On the Pseudomonas DUF7683 domain-containing protein, the binder covers a surface of strands and loops, where a pair of loop phenylalanines lies among acidic side chains and exposed backbone groups. The binder is a helical miniprotein of 94 residues.

Target sequence: MRYFLEAFDAETEFLVFEVEVPASFEKELTEIMGWNEEQFGFEGYDLNEQKLSLIERLIGKRLADPRYTFQLTCNL

Starting binder sequence: SKSYKEIIKEAIEKGILPPLEIVFEMVKQITSKEDLIELQNLLMSKIKEGKYSSEEDREALVNVLIIVASGVATVVTPEERKKFASENAKVIKQ

Computed backbone of the complex, before any changes:
């Protein structure tokens, strides 16, 4: 399973950039997202400010920007 | 000279699926949004209508649906992705 933090333009909804979240953080991602079952590999989850901030701390990056909306995606 | 979409579609219709690793590699080569969605709809329909002969055959169709849906997720909008993920999850869990 691969995980991506994806940034979309808040006005156009186009993908602007993505950052892979290393799969070694899968346990932390599960806790942050509150998942109680395994992900299939086609999911995309909207992130609020709190969830985005927590993931930013995992990956050591500062990405929050009012120009963007963010999703965490699960992909095979 | 058949396309990967046609090969997978025929395999689904005949109920004789290649190994999942081969399906995954074929789906990675399908860049057409329309073709991927067509395969997803075919798989969802077969599972929902019980068009399989055993629980093993159902599980094989489910695993191919997961692979195809993963491909669809890379070529659709965020709103479409959420909608398809919800629909696919419901069919899988039936």
């Amino acid at each position: 399973m691969r995980y991506f933090l994806e940034a979309f333009d808040a006005e156009t909804e186009f993908l602007v950039f993505e950052v892979e979240v290393p799969a070694s953080f899968e346990k932390e991602l599960t806790e942050i997202m509150g998942w109680n079952e395994e992900q299939f590999g086609f999911e995309g989850y909207d992130l609020n400010e709190q969830k985005l901030s927590l993931i930013e701390r995992l990956i050591g990056k500062r990405l929050a920007d009012p120009r963007y909306t963010f999703q965490l995606t699960c992909n095979l | 000279s058949k396309s990967y979409k046609e090969i997978i579609k025929e395999a689904i219709e005949k109920g004789i699926l290649p190994p999942l690793e081969i399906v995954f590699e074929m789906v990675k080569q399908i860049t057409s949004k329309e073709d991927l969605i067509e395969l997803q709809n075919l798989l969802m329909s077969k599972i929902k209508e019980g068009k399989y002969s055993s629980e093993e055959d159902r599980e094989a169709l489910v695993n191919v649906l997961i692979i195809v849906a993963s491909g669809v997720a890379t070529v659709v909008t965020p709103e479409e992705r959420k909608k398809f993920a919800s629909e696919n999850a419901k069919v899988i869990k039936q």

Binder helices 4 and 5 supply most of the starting interface. They gather around target Phe40 and Phe42 and form salt bridges to target Glu6, Glu37 and Asp46. All structures and effects on binding here are computed predictions, not measurements. Each variant is built on and compared with the baseline, the best design so far, which changes only when a variant beats it.

## Variant 1: A73K, R81Q, K82I

Together, A73K, R81Q and K82I come out far behind in the prediction. On helix 4, Lys73 trades alanine's packing against target Phe42 for hydrogen bonds to target Cys74 and Asn75. On helix 5, Gln81 reaches the target Phe42 backbone, but it and Ile82 give up the salt bridges to target Glu6 and Asp46. Binder Ser70 also loses hydrogen bonds, and no single substitution can be blamed.

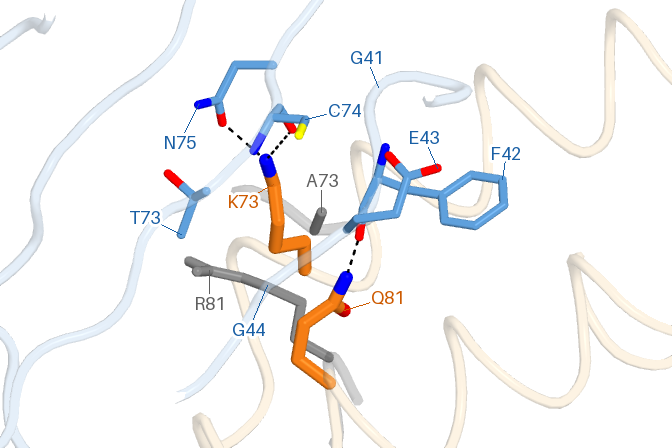
R81Q and A73K near target Phe42, Cys74 and Asn75, with old side chains gray, new ones orange and target residues blue. The close-ups each come from a single predicted structure, whose polar contacts are dashed; only those that persist from model to model count as bonds in the text.

## Variant 2: A73V

A73V is expected to hurt binding. Valine still rests against target Phe42, but the binder shifts, gaining contacts with target Phe14 and Leu15 while its Phe24 leaves target Leu76 and its Ser70 loses hydrogen bonds. There may be little room here for more than a methyl group.

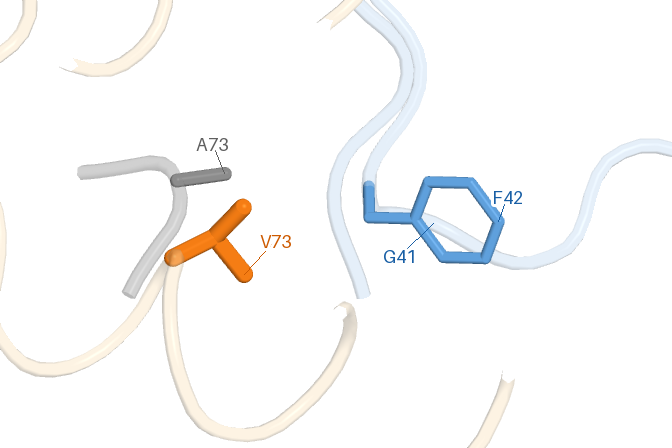
A73V beside target Gly41 and Phe42.

## Variant 3: K93N

The predicted effect of K93N is strongly negative. Binder Lys93, on helix 5, pairs with target Glu37 and lies against target Phe40; with asparagine, no reliable binding arrangement emerges. Lysine's charge and long hydrocarbon stem probably both contribute.

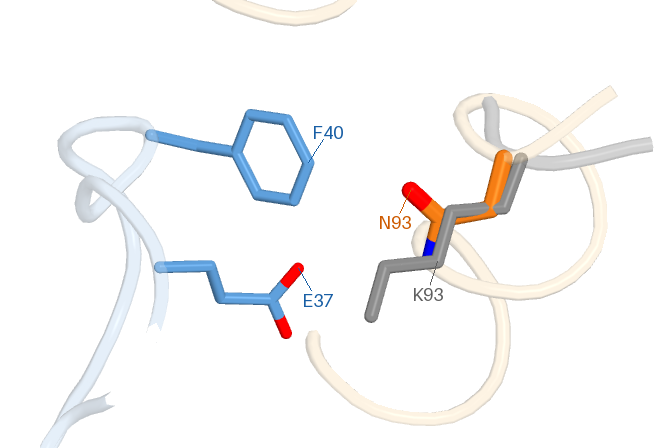
K93N overlaid on the baseline pose, with target Glu37 and Phe40.

## Variant 4: N88R

N88R scores far below the baseline. Binder Asn88, on helix 5, sits against target Phe42, and the arginine variant cannot be placed with confidence. A long, charged side chain may fit poorly beside that ring.

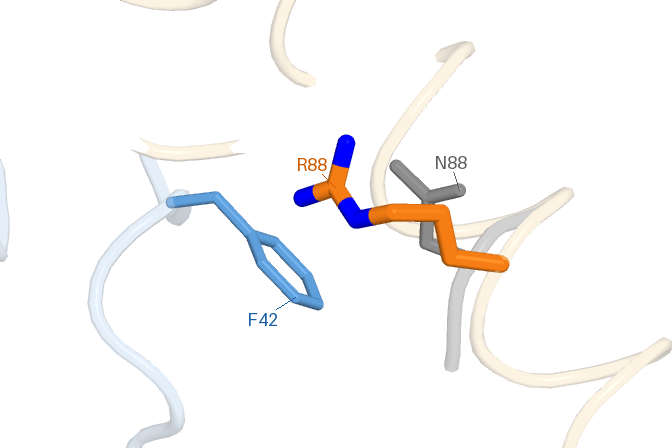
N88R overlaid on the baseline pose, with target Phe42.

## Variant 5: K82P

K82P is expected to hurt binding badly. It removes the binder lysine that touches and forms a salt bridge with target Asp46, and the complex becomes uncertain. Proline lacks a backbone hydrogen-bond donor, so it may also distort helix 5.

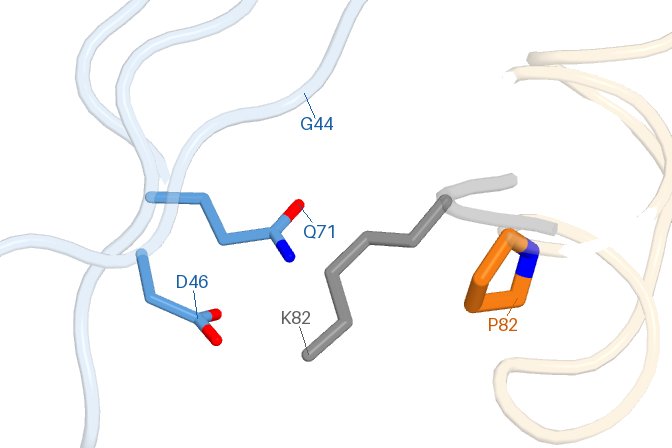
K82P overlaid on the baseline pose, with target Gly44, Asp46 and Gln71.

## Variant 6: S70L, E79G, K82H

With S70L, E79G and K82H, the design comes out behind in the prediction. On helix 4, Leu70 replaces serine's hydrogen bonds with packing against target Gly41, Phe42 and Leu76. Gly79 removes a negative charge near target Glu13, while His82 exchanges the salt bridge to target Asp46 for a hydrogen bond to the target Gly44 backbone. Binder Arg81 also changes partners. The lost polar contacts may outweigh any relief of repulsion.

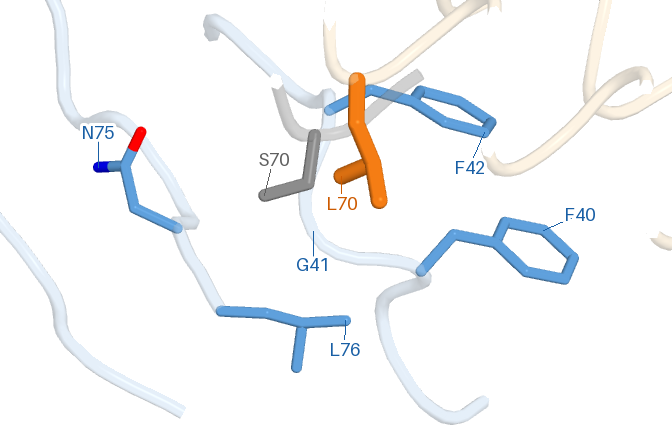
S70L among target Gly41, Phe42, Asn75 and Leu76.

## Variant 7: R81K, A89R, I92V

The combination of R81K, A89R and I92V scores far below the baseline, without a dependable pose. In the baseline's helix 5, Arg81 bonds to target Glu6 and Gln71, Ile92 covers target Phe40 and Phe42, and Ala89 grazes those rings. Poorer hydrogen bonding, reduced hydrophobic cover or crowding could each be responsible.

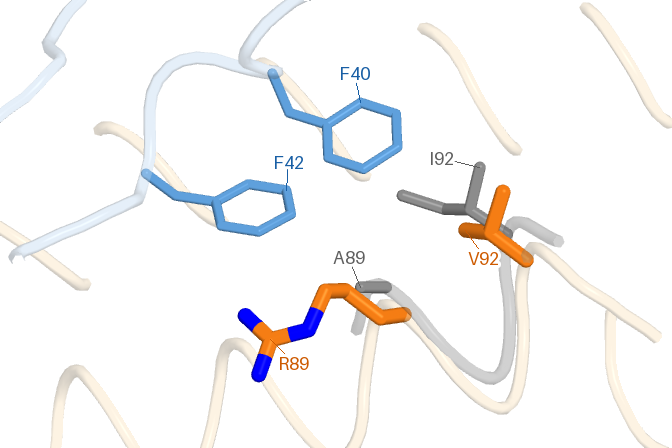
A89R and I92V overlaid on the baseline pose, with target Phe40 and Phe42.

## Variant 8: K93H

K93H has a large negative predicted effect, and the binder's placement becomes unclear. Like asparagine, histidine is shorter than lysine, and it is mostly uncharged. It probably cannot reproduce both the salt bridge to target Glu37 and the contact with target Phe40.

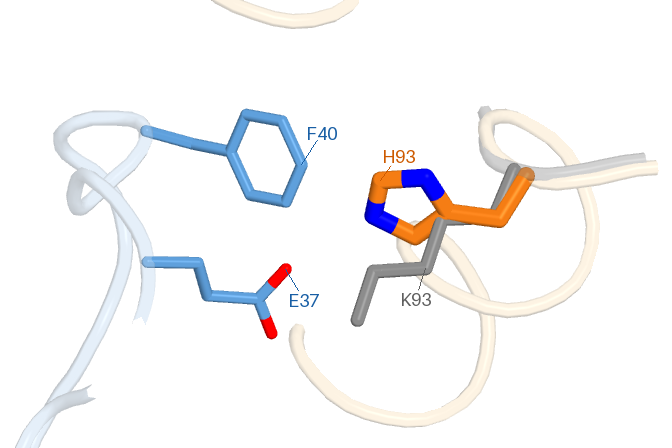
K93H overlaid on the baseline pose, with target Glu37 and Phe40.

## Variant 9: M44I

M44I comes out ahead in the prediction and enters the baseline. Neither side chain at this helix 3 position makes lasting contact with the target. Elsewhere, binder Arg81 leaves target Glu6 and hydrogen-bonds to the backbone of target Phe42 and Glu43, while binder Ser70 lets go of target Asn75. Isoleucine may act indirectly, by adjusting how the helices pack together.

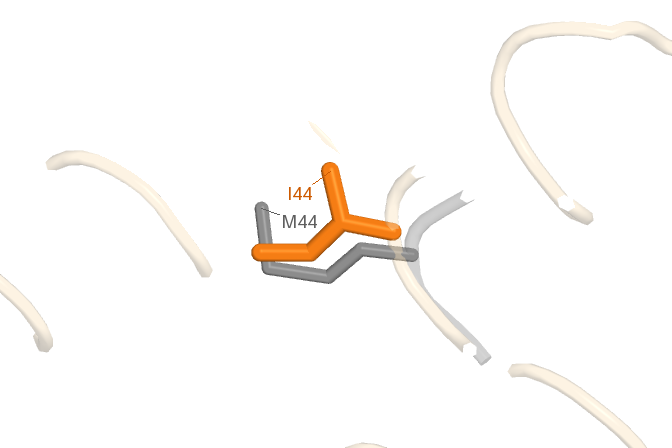
M44I, with no target residue near enough to draw.

## Variant 10: N88F

N88F falls far behind the new baseline in the prediction. An aromatic ring could in principle stack on target Phe42, which binder Asn88 touches, yet no trustworthy pose results. As with arginine, the larger side chain may lack room.

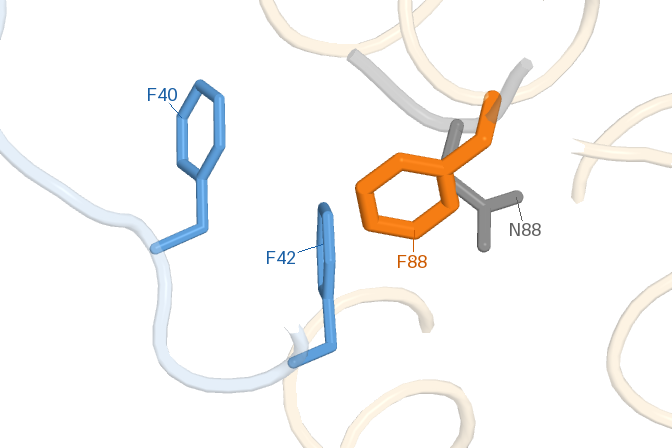
N88F overlaid on the baseline pose, with target Phe40 and Phe42.

## Variant 11: L17F, A69G, E79V

The predicted effect of L17F, A69G and E79V is positive, and all three carry forward. Binder Glu79 lies near target Asp46 in the M44I design; valine removes that like-charge pairing and only brushes target Glu13. On helix 4, Gly69 gives up most of alanine's contact with target Phe42, while loop position 17 has no consistent target contact before or after. Reduced repulsion is plausible, though no substitution's share is isolated.

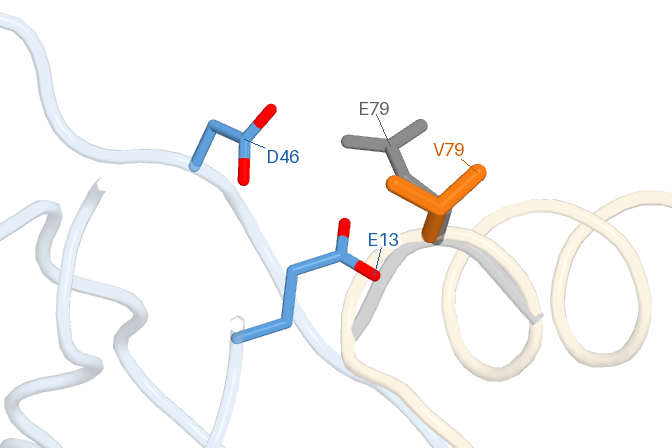
E79V with target Glu13 and Asp46.

## Variant 12: G69A, V79K, A89R

G69A, V79K and A89R are together expected to hurt binding greatly. Binder positions 69 and 79 lose their faint target contacts. Arg89 gains a hydrogen bond to the target Phe42 backbone, but binder Lys82 and Lys93 stop packing against target Asp46 and Phe40, respectively. Accommodating the arginine may displace helix 5, though the other substitutions could contribute.

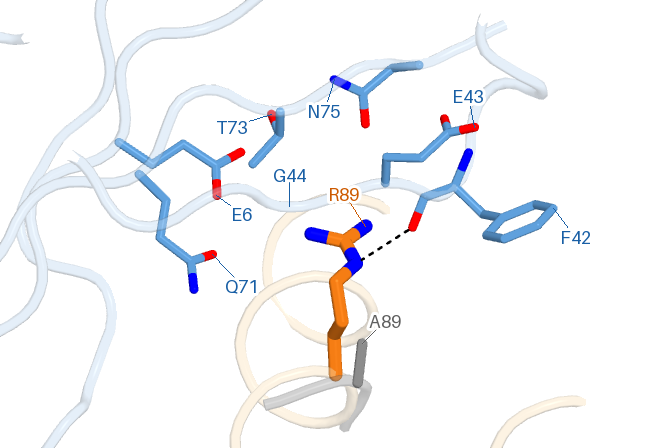
A89R near target Phe42, Glu43 and Gly44, with the baseline binder overlaid on the variant's pose.

## Variant 13: T77S, R81K, N88E

The variant with T77S, R81K and N88E scores far below the baseline, and its pose is unreliable. Binder Thr77, in a loop, only skims target Glu13. Binder Arg81, however, hydrogen-bonds to target Asn75 and the backbone of target Phe42, Glu43 and Cys74, a network that lysine's single amine is unlikely to match. Glu88 also brings negative charge toward an acidic surface.

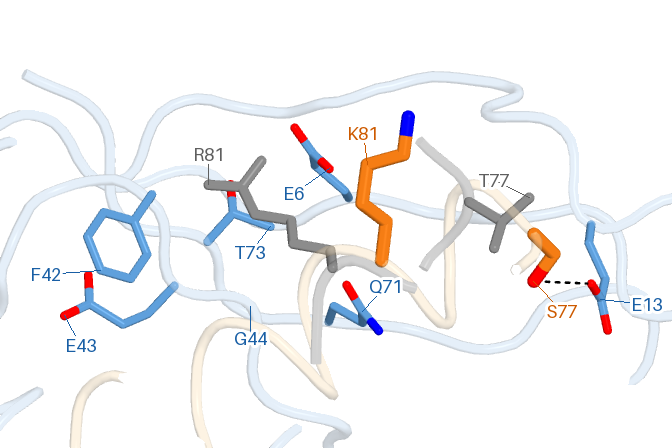
R81K and T77S with target Glu13, Phe42, Glu43 and Thr73.

## Variant 14: S45D

S45D scores about level with the baseline and is not kept. Neither serine nor aspartate at this helix 3 position steadily engages the target, which probably explains the neutral result.

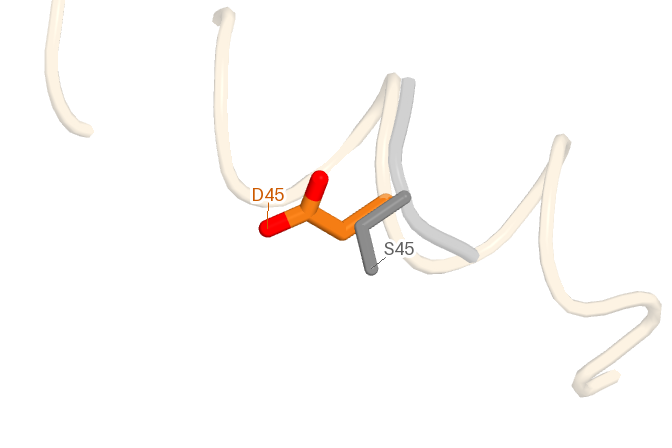
S45D, with no target residue near enough to draw.

## Variant 15: R81I, A85V, K93D

For R81I, A85V and K93D, the predicted effect is strongly negative, with no convincing bound arrangement. Ile81 cannot make arginine's side-chain hydrogen bonds, and Val85 adds bulk where alanine fits against target Phe42 and Glu43. Asp93 reverses the charge that pairs with target Glu37. Any of these could unsettle helix 5.

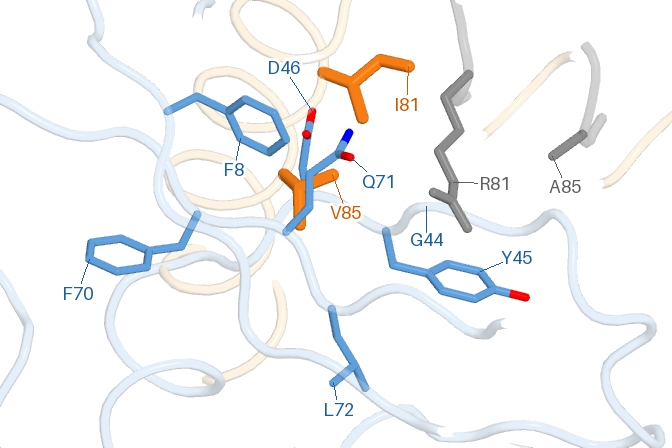
R81I and A85V overlaid on the baseline pose, with target Phe8, Gly44, Asp46 and Gln71.

## Variant 16: I66V, A73L, R81K

I66V, A73L and R81K come out far behind in the prediction, leaving the binder's position in doubt. On helix 4, Val66 shortens a side chain that meets target Phe40, and Leu73 enlarges one facing target Phe42. Lys81 again removes arginine's branched hydrogen-bonding tip, but the three effects cannot be separated.

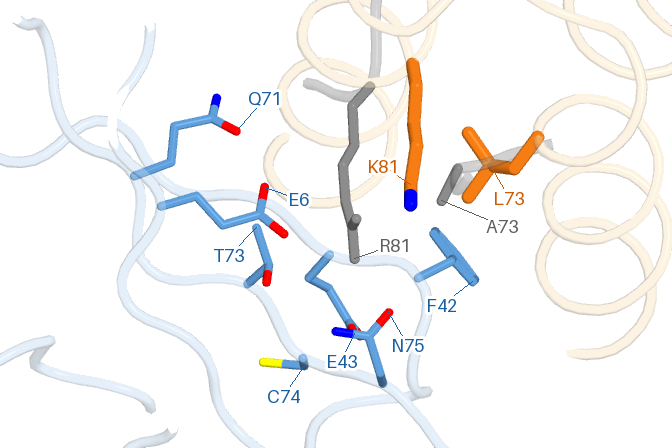
R81K and A73L with target Phe42, Glu43, Cys74 and Asn75.

## The resulting design

The best design is variant 11, which carries L17F, M44I, A69G and E79V. It scores far above the start, and its interface is confidently predicted.

Final binder sequence: SKSYKEIIKEAIEKGIFPPLEIVFEMVKQITSKEDLIELQNLLISKIKEGKYSSEEDREALVNVLIIVGSGVATVVTPVERKKFASENAKVIKQ

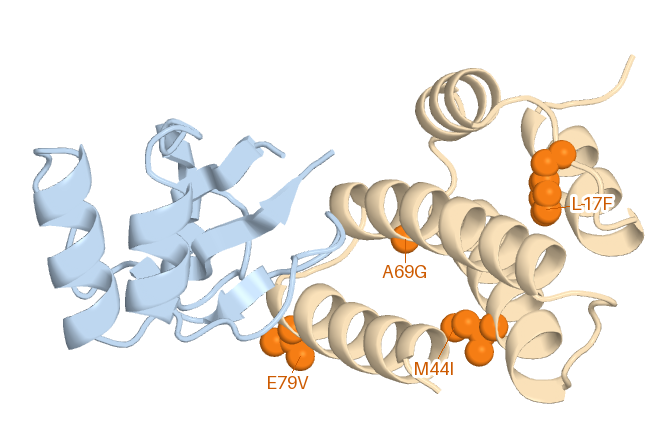
The final complex, with the target pale blue, the binder pale orange and side chains that differ from the start as orange spheres.

## What this target wants

The predictions favor a close fit around target Phe40 and Phe42: hydrophobic Ile66 and Ile92, small Ala73 and Ala85, and compact Asn88 on the binder. Binder Phe24 and Ser70 extend the contact to target Leu76, and Pro78 to target Phe8 and Gln71.

They also favor long, positive side chains at particular helix 5 positions. Lys93 pairs with target Glu37, Lys82 with target Asp46, and Arg81 bonds to exposed target backbone. The evidence is most direct for Lys93, since Arg81 changes only in combinations and the sole isolated substitution at Lys82 is proline.

The predictions argue against extra bulk at binder positions 73 and 88, proline at 82 and, less certainly, arginine at 89. They lean toward an uncharged residue at 79, though only in combination with other changes. They also favor isoleucine at binder position 44, so residues outside the contact surface deserve attention too.